# Minibinder mutations against a Paenibacillus helix-turn-helix domain-containing protein

Target sequence: MNIEIICHLDSLLKQRGWDFKTAHKETGIREATISEWARNVNKTFSREQISVIMNTFNLTDLSQLITVKVEK

Starting binder sequence: SESEAVEWLFDLAEELFEDVLSELDEEKLRSVERKIRKGLREMFRKFIEEKGIDPEEAFENIEFSKVELVEIVIKALNE

This is the structural model for those sequences.
């Protein structure tokens, strides 16, 4: 069983037409961090940054930002 | 506190892995959840030690590794 955690920040940015500079301006999160999350290459998640992103995009369910993909 | 951090991590893990965990019967689920909590507590203690963070501030600044979280869940499912 292979499990992968997927961050959907890229999709959220595209839905609003935001580039990484705009996302930095709106969230306060550094562009480099936003890029890593959007490209799904970040090694860690931060409780603070998850909260900021969820509030910024008016998300009410964690699955709107992070999901799990399961392969046999 | 450690307890608050572990509960936050556990709630997050339950939401993320809901589809996987929902396939388990109640007896297996309780066993798996207990093992997940144990692993999350160990991960949090390691995080505090490595960062040198004051325990009072640790909950506010909590980070977790994607790989470690997955490994904790997989281990719990296979035991």
């Amino acid at each position: 069983m292979n499990i992968e955690i997927i961050c959907h920040l890229d999709s959220l940015l595209k839905q609003r037409g935001w580039d990484f500079k705009t996302a930095h301006k709106e969230t306060g999160i550094r562009e480099a961090t936003i890029s890593e999350w959007a490209r799904n290459v970040n090694k860690t998640f931060s409780r603070e940054q998850i909260s900021v992103i969820m509030n910024t995009f008016n998300l009410t369910d964690l699955s709107q930002l992070i999901t799990v993909k399961v392969e046999k | 506190s450690e307890s608050e951090a572990v509960e936050w991590l556990f709630d997050l893990a339950e939401e993320l892995f809901e589809d996987v965990l929902s396939e388990l019967d109640e007896e297996k689920l309780r066993s798996v959840e207990r093992k997940i909590r144990k692993g999350l507590r160990e991960m949090f203690r390691k995080f505090i030690e490595e960062k040198g963070i004051d325990p009072e501030e640790a909950f506010e600044n909590i980070e977790f590794s994607k790989v470690e979280l997955v490994e904790i869940v997989i281990k719990a499912l296979n035991e």

All structures and effects described here came from computation, not from experiment.

## Ile62 to Val, Glu63 to Asp, Phe64 to Tyr and Leu69 to Phe

This mutant's predicted interface was far worse than that of the starting binder, which remained the working design. Binder Ile62, in a loop, and Phe64, in the adjoining strand, had made backbone hydrogen bonds and packed with target Arg47 and Phe45, respectively. Binder Glu63 had rested on target Ser46, while Leu69 only grazed target Ile5. No reliable bound structure emerged, leaving the cause open.

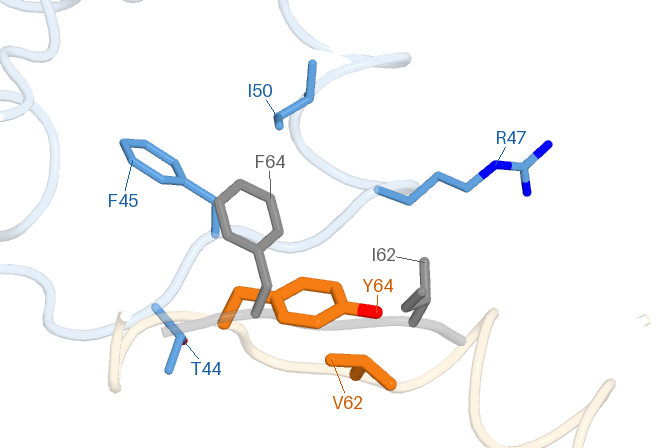
Phe64 to Tyr and Ile62 to Val overlaid on the earlier pose near target Phe45 and Arg47, with old side chains gray, new ones orange and target residues blue. In every panel, a dashed line is a polar contact in that particular model; the text goes by what most predictions agree on, which may be fewer bonds.

## Glu49 to Lys, Asn61 to Leu and Val70 to Ile

The model suggested that these mutations enhanced recognition of the target, and the mutant became the working design. Binder Ile70, in helix 4, packed against target Ile3 and Ile5 as valine had, its extra carbon perhaps filling that hydrophobic surface better. Binder positions 49 and 61 stayed off the interface, while Glu63 gained a hydrogen bond to target Thr44. No mutation could be credited alone.

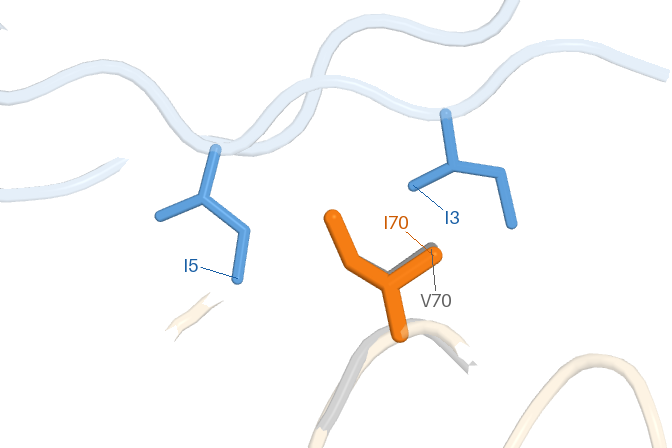
Val70 to Ile beside target Ile3 and Ile5.

## Glu63 to Leu and Ile74 to Thr

As a result of this pair, predicted affinity fell sharply, and both were dropped. The binding mode became uncertain. Leucine could not supply the side-chain hydrogen bonding of binder Glu63, which had bonded to target Thr44, and threonine offered less hydrocarbon where Ile74, in helix 4, had met target Ile3. Either might have mattered.

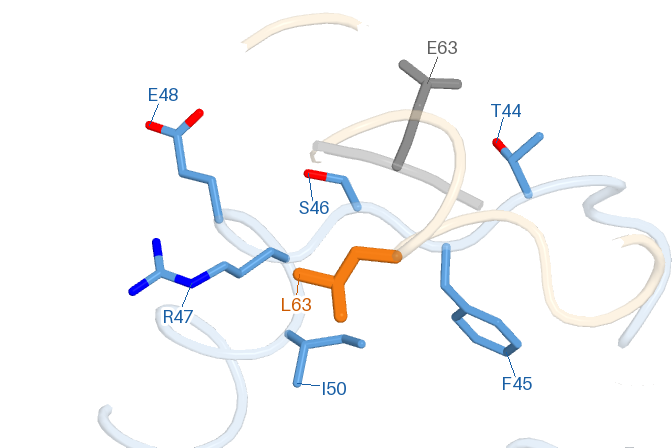
Glu63 to Leu overlaid on the earlier pose near target Thr44 and Ser46.

## Leu16 to Tyr and Ile74 to Met

With these mutations in place, the binder was predicted to underperform the working design by far, and neither was kept. Binder Leu16, in helix 1, had nestled against target Leu62, Ile66 and Val68, where a large ring with a hydroxyl may have fitted poorly. The model could not place the mutant reliably, so disturbed packing between binder position 74 and target Ile3 also remained possible.

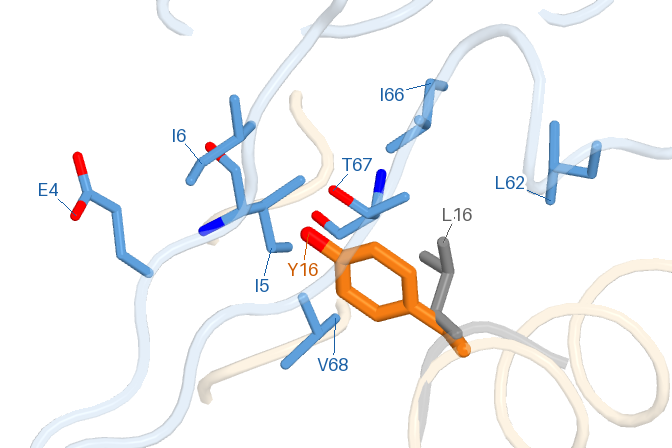
Leu16 to Tyr overlaid on the earlier pose near target Leu62, Ile66 and Val68.

## Glu15 to Arg and Phe59 to Ala

This combination greatly worsened modelled binding and was set aside. Binder Glu15, in helix 1, had touched target Leu62 and lain near the like-charged target Asp61, so arginine looked electrostatically sensible. Alanine, however, removed the ring that binder Phe59, in helix 3, had laid against target Arg47. No dependable complex was obtained, and any benefit of the charge reversal stayed unknown.

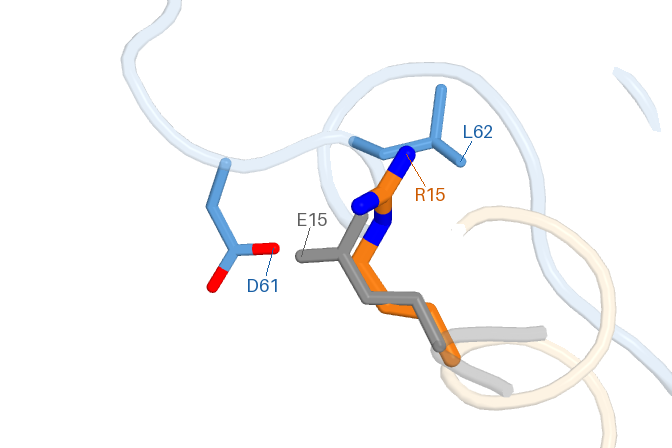
Glu15 to Arg overlaid on the earlier pose near target Asp61 and Leu62.

## Phe17 to Leu, Phe64 to Tyr and Lys66 to Tyr

The computed interface for this mutant was far poorer than that of the working design, which was retained. Binder Phe17, in helix 1, had covered target Ile3 and Val68, and Phe64 had paired with target Phe45. Binder Lys66, in helix 4, had hydrogen-bonded to the backbone of target Asn42 and Lys43 while packing on target Ile5 and Phe45. With so much disturbed and no clear docking position, the loss could not be assigned.

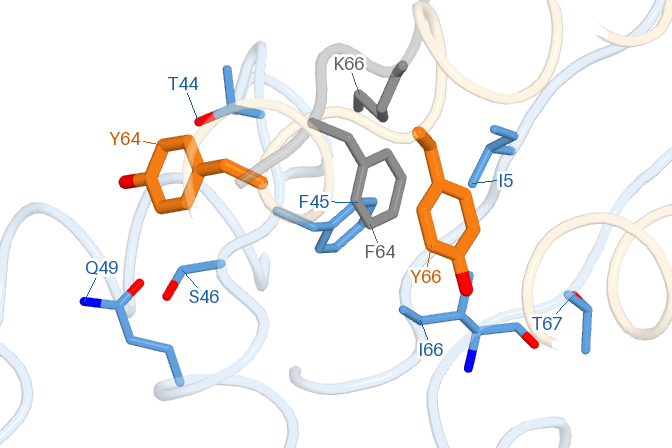
Lys66 to Tyr and Phe64 to Tyr overlaid on the earlier pose near target Ile5 and Phe45.

## Glu18 to Lys and Ile62 to Leu

The model indicated that this pair improved target recognition, and both joined the working design. Binder Leu62 preserved isoleucine's backbone hydrogen bond and packing with target Arg47. Binder position 18, in helix 1, had no lasting contact before or after, and Glu60 lost its salt bridge to target Arg47. The contacts did not explain the gain, but suggested that this bridge was dispensable.

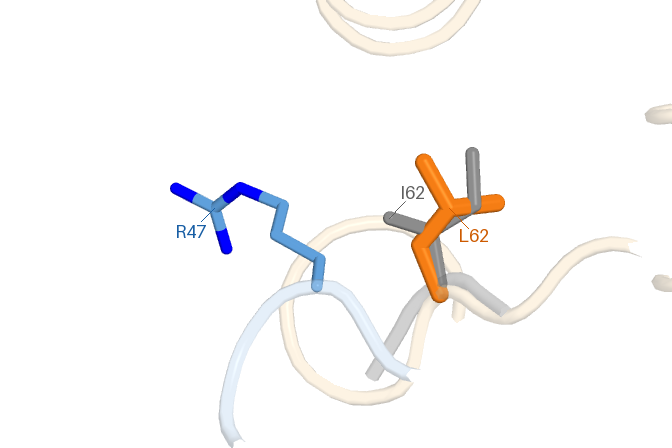
Ile62 to Leu beside target Arg47.

## Leu16 to Ser, Phe64 to Tyr and Lys66 to Leu

Following these mutations, expected affinity dropped steeply, and the working design stood. The complex could not be modelled with confidence. Serine shortened the binder's reach toward target Leu62 and Ile66, and leucine removed the amine beside target Asn42. Binder Tyr64 had again appeared in a much weaker prediction, though never by itself.

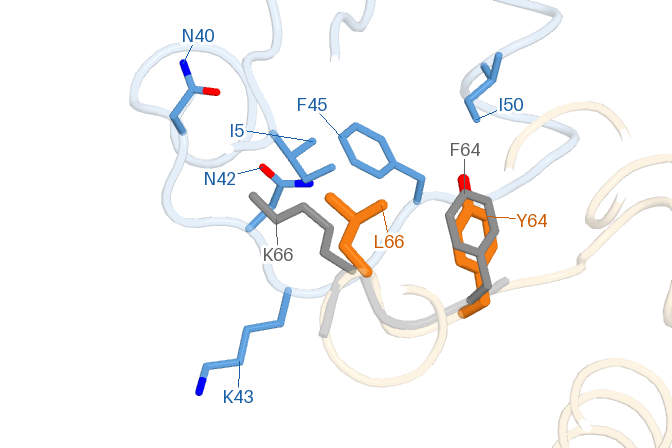
Lys66 to Leu and Phe64 to Tyr near target Asn42, Lys43 and Phe45.

## Glu27 to Lys, Ser65 to Asp and Glu71 to Asp

Carrying these mutations, the binder roughly matched the working design in the prediction, so they were not adopted. Binder positions 27 and 71, in helices 2 and 4, stayed clear of the target. In the binder's strand, Asp65 only brushed target Lys43 and Thr44, as serine had, forming no salt bridge with the lysine. Binder Glu63 gained packing on target Thr44 without evident benefit.

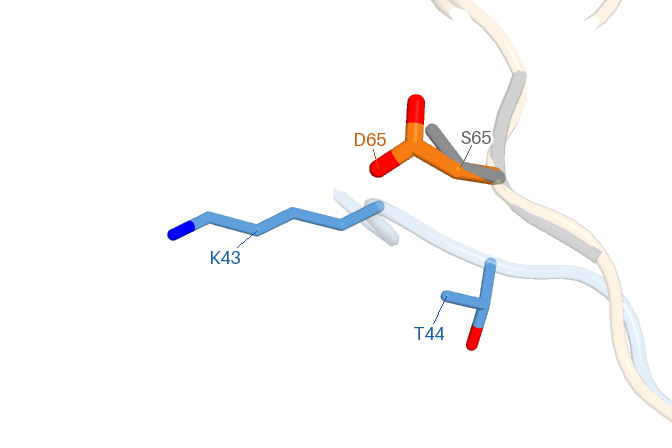
Ser65 to Asp beside target Lys43 and Thr44.

## Leu62 to Ser and Phe64 to Asn

This pair made predicted binding much worse and was discarded. No trustworthy bound arrangement was found. Both new binder residues could in principle still hydrogen-bond through the backbone to target Arg47 and Phe45, which suggested that the hydrophobic side chains packing over those bonds also mattered.

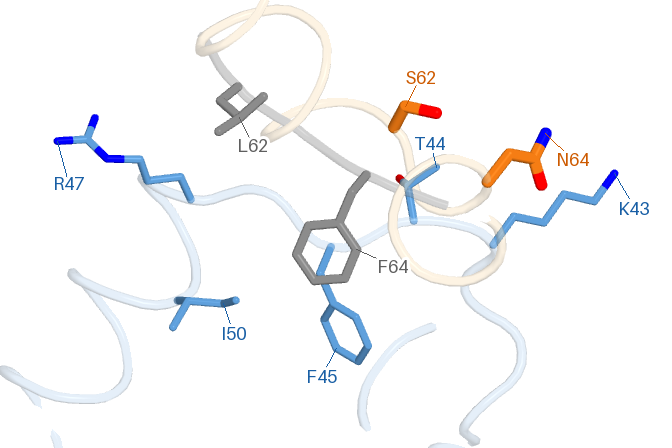
Phe64 to Asn and Leu62 to Ser overlaid on the earlier pose near target Phe45 and Arg47.

## Trp8 to His, Leu16 to Val and Phe59 to Tyr

The modelled interface of this mutant was far inferior, leaving the working design unchanged. Binder Trp8, in helix 1, and Phe59 had both packed against target Arg47, whose flat, charged head suits aromatic rings. Histidine offered a smaller ring, and valine had less reach toward target Leu62 and Ile66. These explanations stayed tentative because the mutant's placement was uncertain.

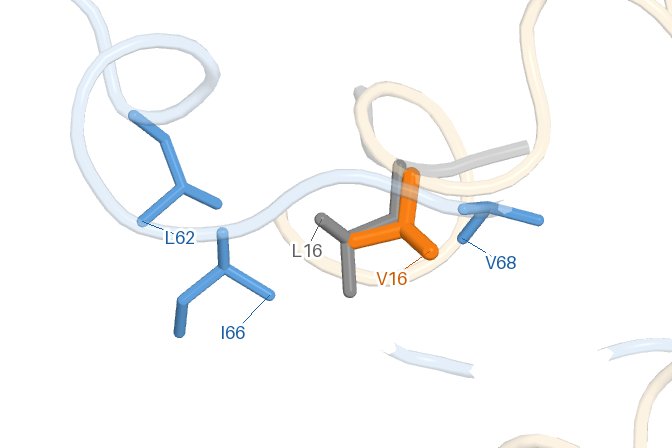
Leu16 to Val overlaid on the earlier pose near target Leu62, Ile66 and Val68.

## Leu12 to Phe, Val20 to Glu, Ile48 to Val and Ile74 to Lys

According to the model, these mutations enhanced recognition, and all were carried into the working design. In helix 1, binder Leu12 had reached only target Leu62, whereas phenylalanine also covered target Ile50 and Ile66. Binder Glu20 packed on target Val70, which valine had merely skimmed.

Binder Lys74 kept the contact with target Ile3 and added packing and a hydrogen bond to the backbone at target Met1, a pattern suited to a long hydrocarbon stem with a polar tip. Binder Val48, in helix 2, stayed off the interface. Binder Phe17 and Leu77 also gained contacts with target Val70 and Met1, respectively. Broader coverage plausibly explained the gain, though no mutation was isolated.

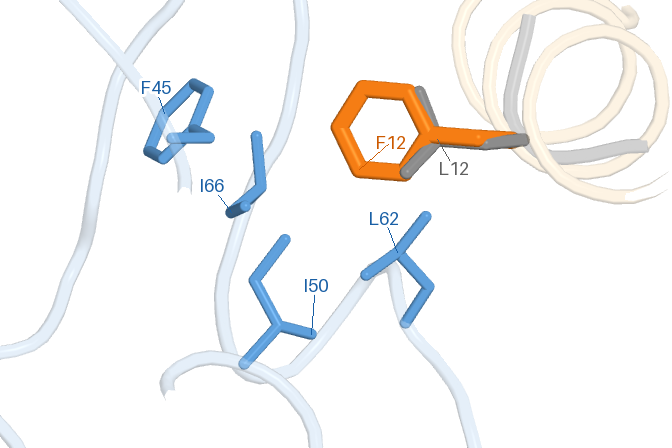
Leu12 to Phe among target Phe45, Ile50, Leu62 and Ile66.

## Lys66 to Leu and Ile70 to Glu

These mutations lowered computed affinity greatly and were not retained. Binder Leu66 packed on target Ile5 and Phe45 but lost lysine's hydrogen bonds to target Asn42 and the backbone pairing with target Lys43. Binder Glu70 still touched target Ile3 and Ile5, placing a charge against hydrophobic side chains, probably at a cost. Binder Glu23 also lost a salt bridge to target Lys72, and Lys74 its hydrogen bond to target Met1.

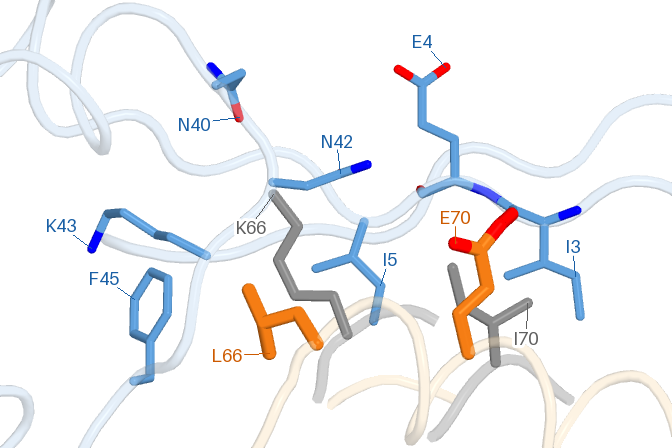
Lys66 to Leu and Ile70 to Glu near target Ile3, Ile5, Asn42 and Phe45.

## Lys66 to Leu and Leu77 to Thr

With this pair in place, the binder was predicted to fall far short of the working design, which was kept. Binder Leu66 again traded the hydrogen bonds to target Asn42 and Lys43 for packing on target Ile5, while Thr77, in helix 4, let go of target Met1. The recurring loss suggested that this target loop needed a polar partner, although the other mutation could have contributed each time.

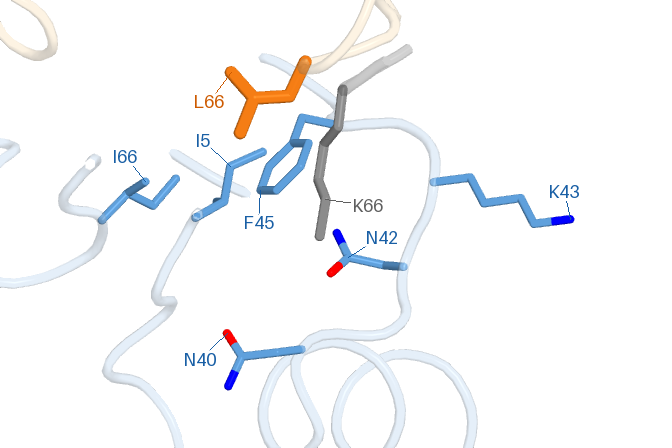
Lys66 to Leu near target Ile5, Asn42, Lys43 and Phe45.

## Phe12 to Thr, Leu16 to Asp, Glu23 to Tyr and Lys66 to Trp

This set severely weakened modelled binding and was abandoned, with no convincing complex to inspect. Threonine and aspartate put polar groups where binder helix 1 had packed on target Leu62 and Ile66. Tyrosine removed the charge paired with target Lys72, and tryptophan replaced the amine beside target Asn42. Any of these could have been costly.

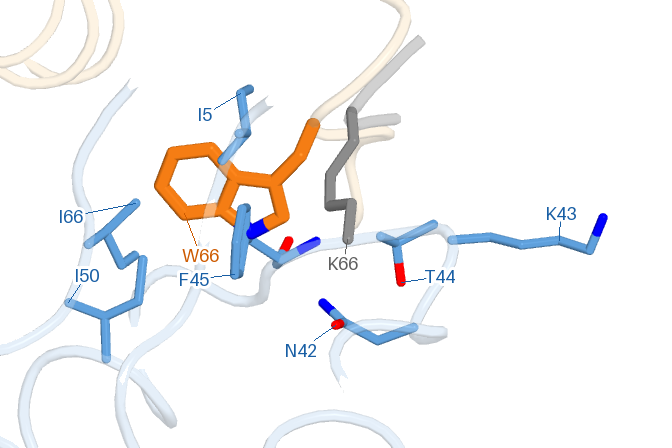
Lys66 to Trp overlaid on the earlier pose near target Asn42, Lys43 and Phe45.

## Glu60 to Val, Leu62 to Phe and Ile70 to Leu

The predicted interface here was much worse than the working design's, and the mutations were dropped. Binder Phe62 kept the backbone hydrogen bond to target Arg47 but lost leucine's packing, perhaps because the rigid ring fitted poorly. Binder position 60 remained marginal. Binder Leu70 still met target Ile3 and Ile5, but Phe17 lost contact with target Val70 and Lys74 its hydrogen bond to target Met1.

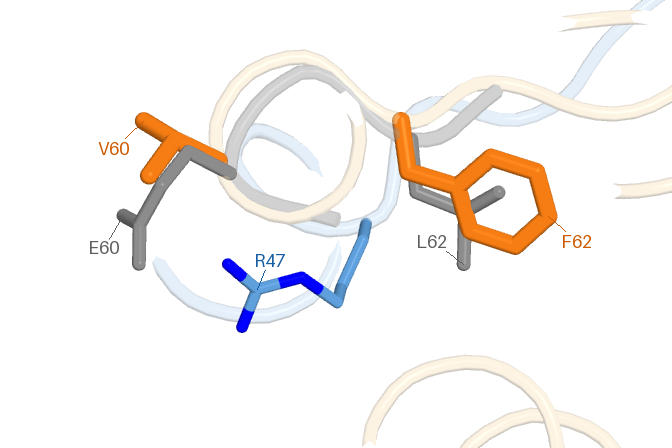
Leu62 to Phe and Glu60 to Val beside target Arg47.

## Phe17 to Ala, Leu62 to Tyr, Leu69 to Phe and Leu77 to Thr

The model suggested that these mutations strongly hindered recognition, so none was kept. Binder Ala17 gave up target Ile3, Val68 and Val70, and Thr77 gave up target Met1. Binder Tyr62, like phenylalanine, held the backbone bond to target Arg47 without packing on it. Binder Glu15 and Leu16 also slipped off target Leu62. New contacts, including binder Phe69 against target Ile5, apparently could not compensate.

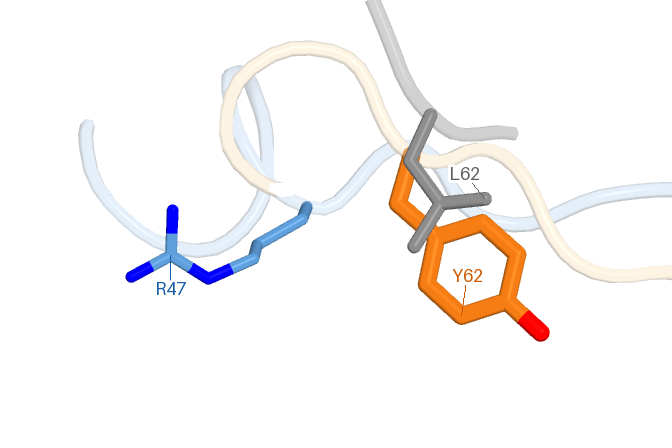
Leu62 to Tyr beside target Arg47.

## Glu4 to Gln, Phe59 to Tyr and Ser65 to Asp

After these mutations, predicted affinity held about level, and the working design stayed. Binder Tyr59 reproduced phenylalanine's packing and backbone hydrogen bond with target Arg47, suggesting that the earlier loss with Tyr59 owed more to the mutations at positions 8 and 16. Binder position 4 remained away from the target, and Asp65 again barely reached it.

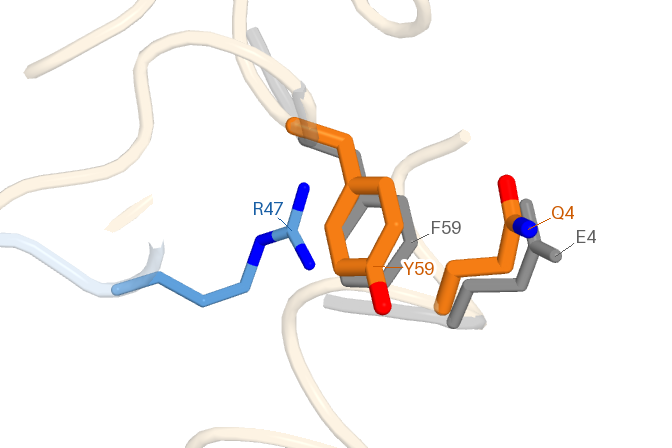
Phe59 to Tyr and Glu4 to Gln, with target Arg47.

## The final design

The best design had a confidently modelled interface and was predicted to bind far better than the start. It carried Leu12 to Phe, Glu18 to Lys, Val20 to Glu, Ile48 to Val, Glu49 to Lys, Asn61 to Leu, Ile62 to Leu, Val70 to Ile and Ile74 to Lys.

Final sequence: SESEAVEWLFDFAEELFKDELSELDEEKLRSVERKIRKGLREMFRKFVKEKGIDPEEAFELLEFSKVELIEIVKKALNE

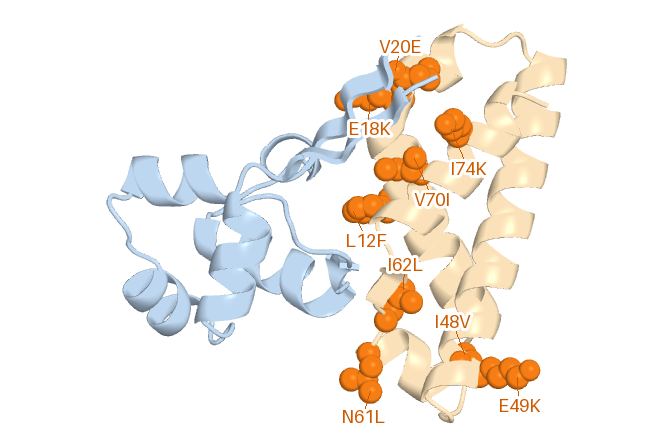
The final complex, with the target pale blue, the binder pale orange and side chains differing from the start as orange spheres.

## What this target wants

Because mutations came in groups, preferences at single positions were inferred. The predictions favored hydrophobic binder residues Phe12, Leu16 and Phe17 across target Ile3, Ile50, Leu62, Ile66, Val68 and Val70, with binder Ile70 on target Ile3 and Ile5 and Leu77 on target Met1. Around target Arg47 they favored binder Trp8, phenylalanine or tyrosine at 59, and an aliphatic residue such as leucine at 62.

They also favored binder Phe64 pairing with target Phe45, and binder Lys66 and Lys74 combining packing with hydrogen bonds at target Asn42 and Met1, respectively. Binder Glu23 supplied a salt bridge to target Lys72.

The predictions argued against small or polar residues at binder positions 12, 16 and 64, shrinking Phe17, aromatic rings at 62, a charge at 70, and hydrophobic replacements for Lys66.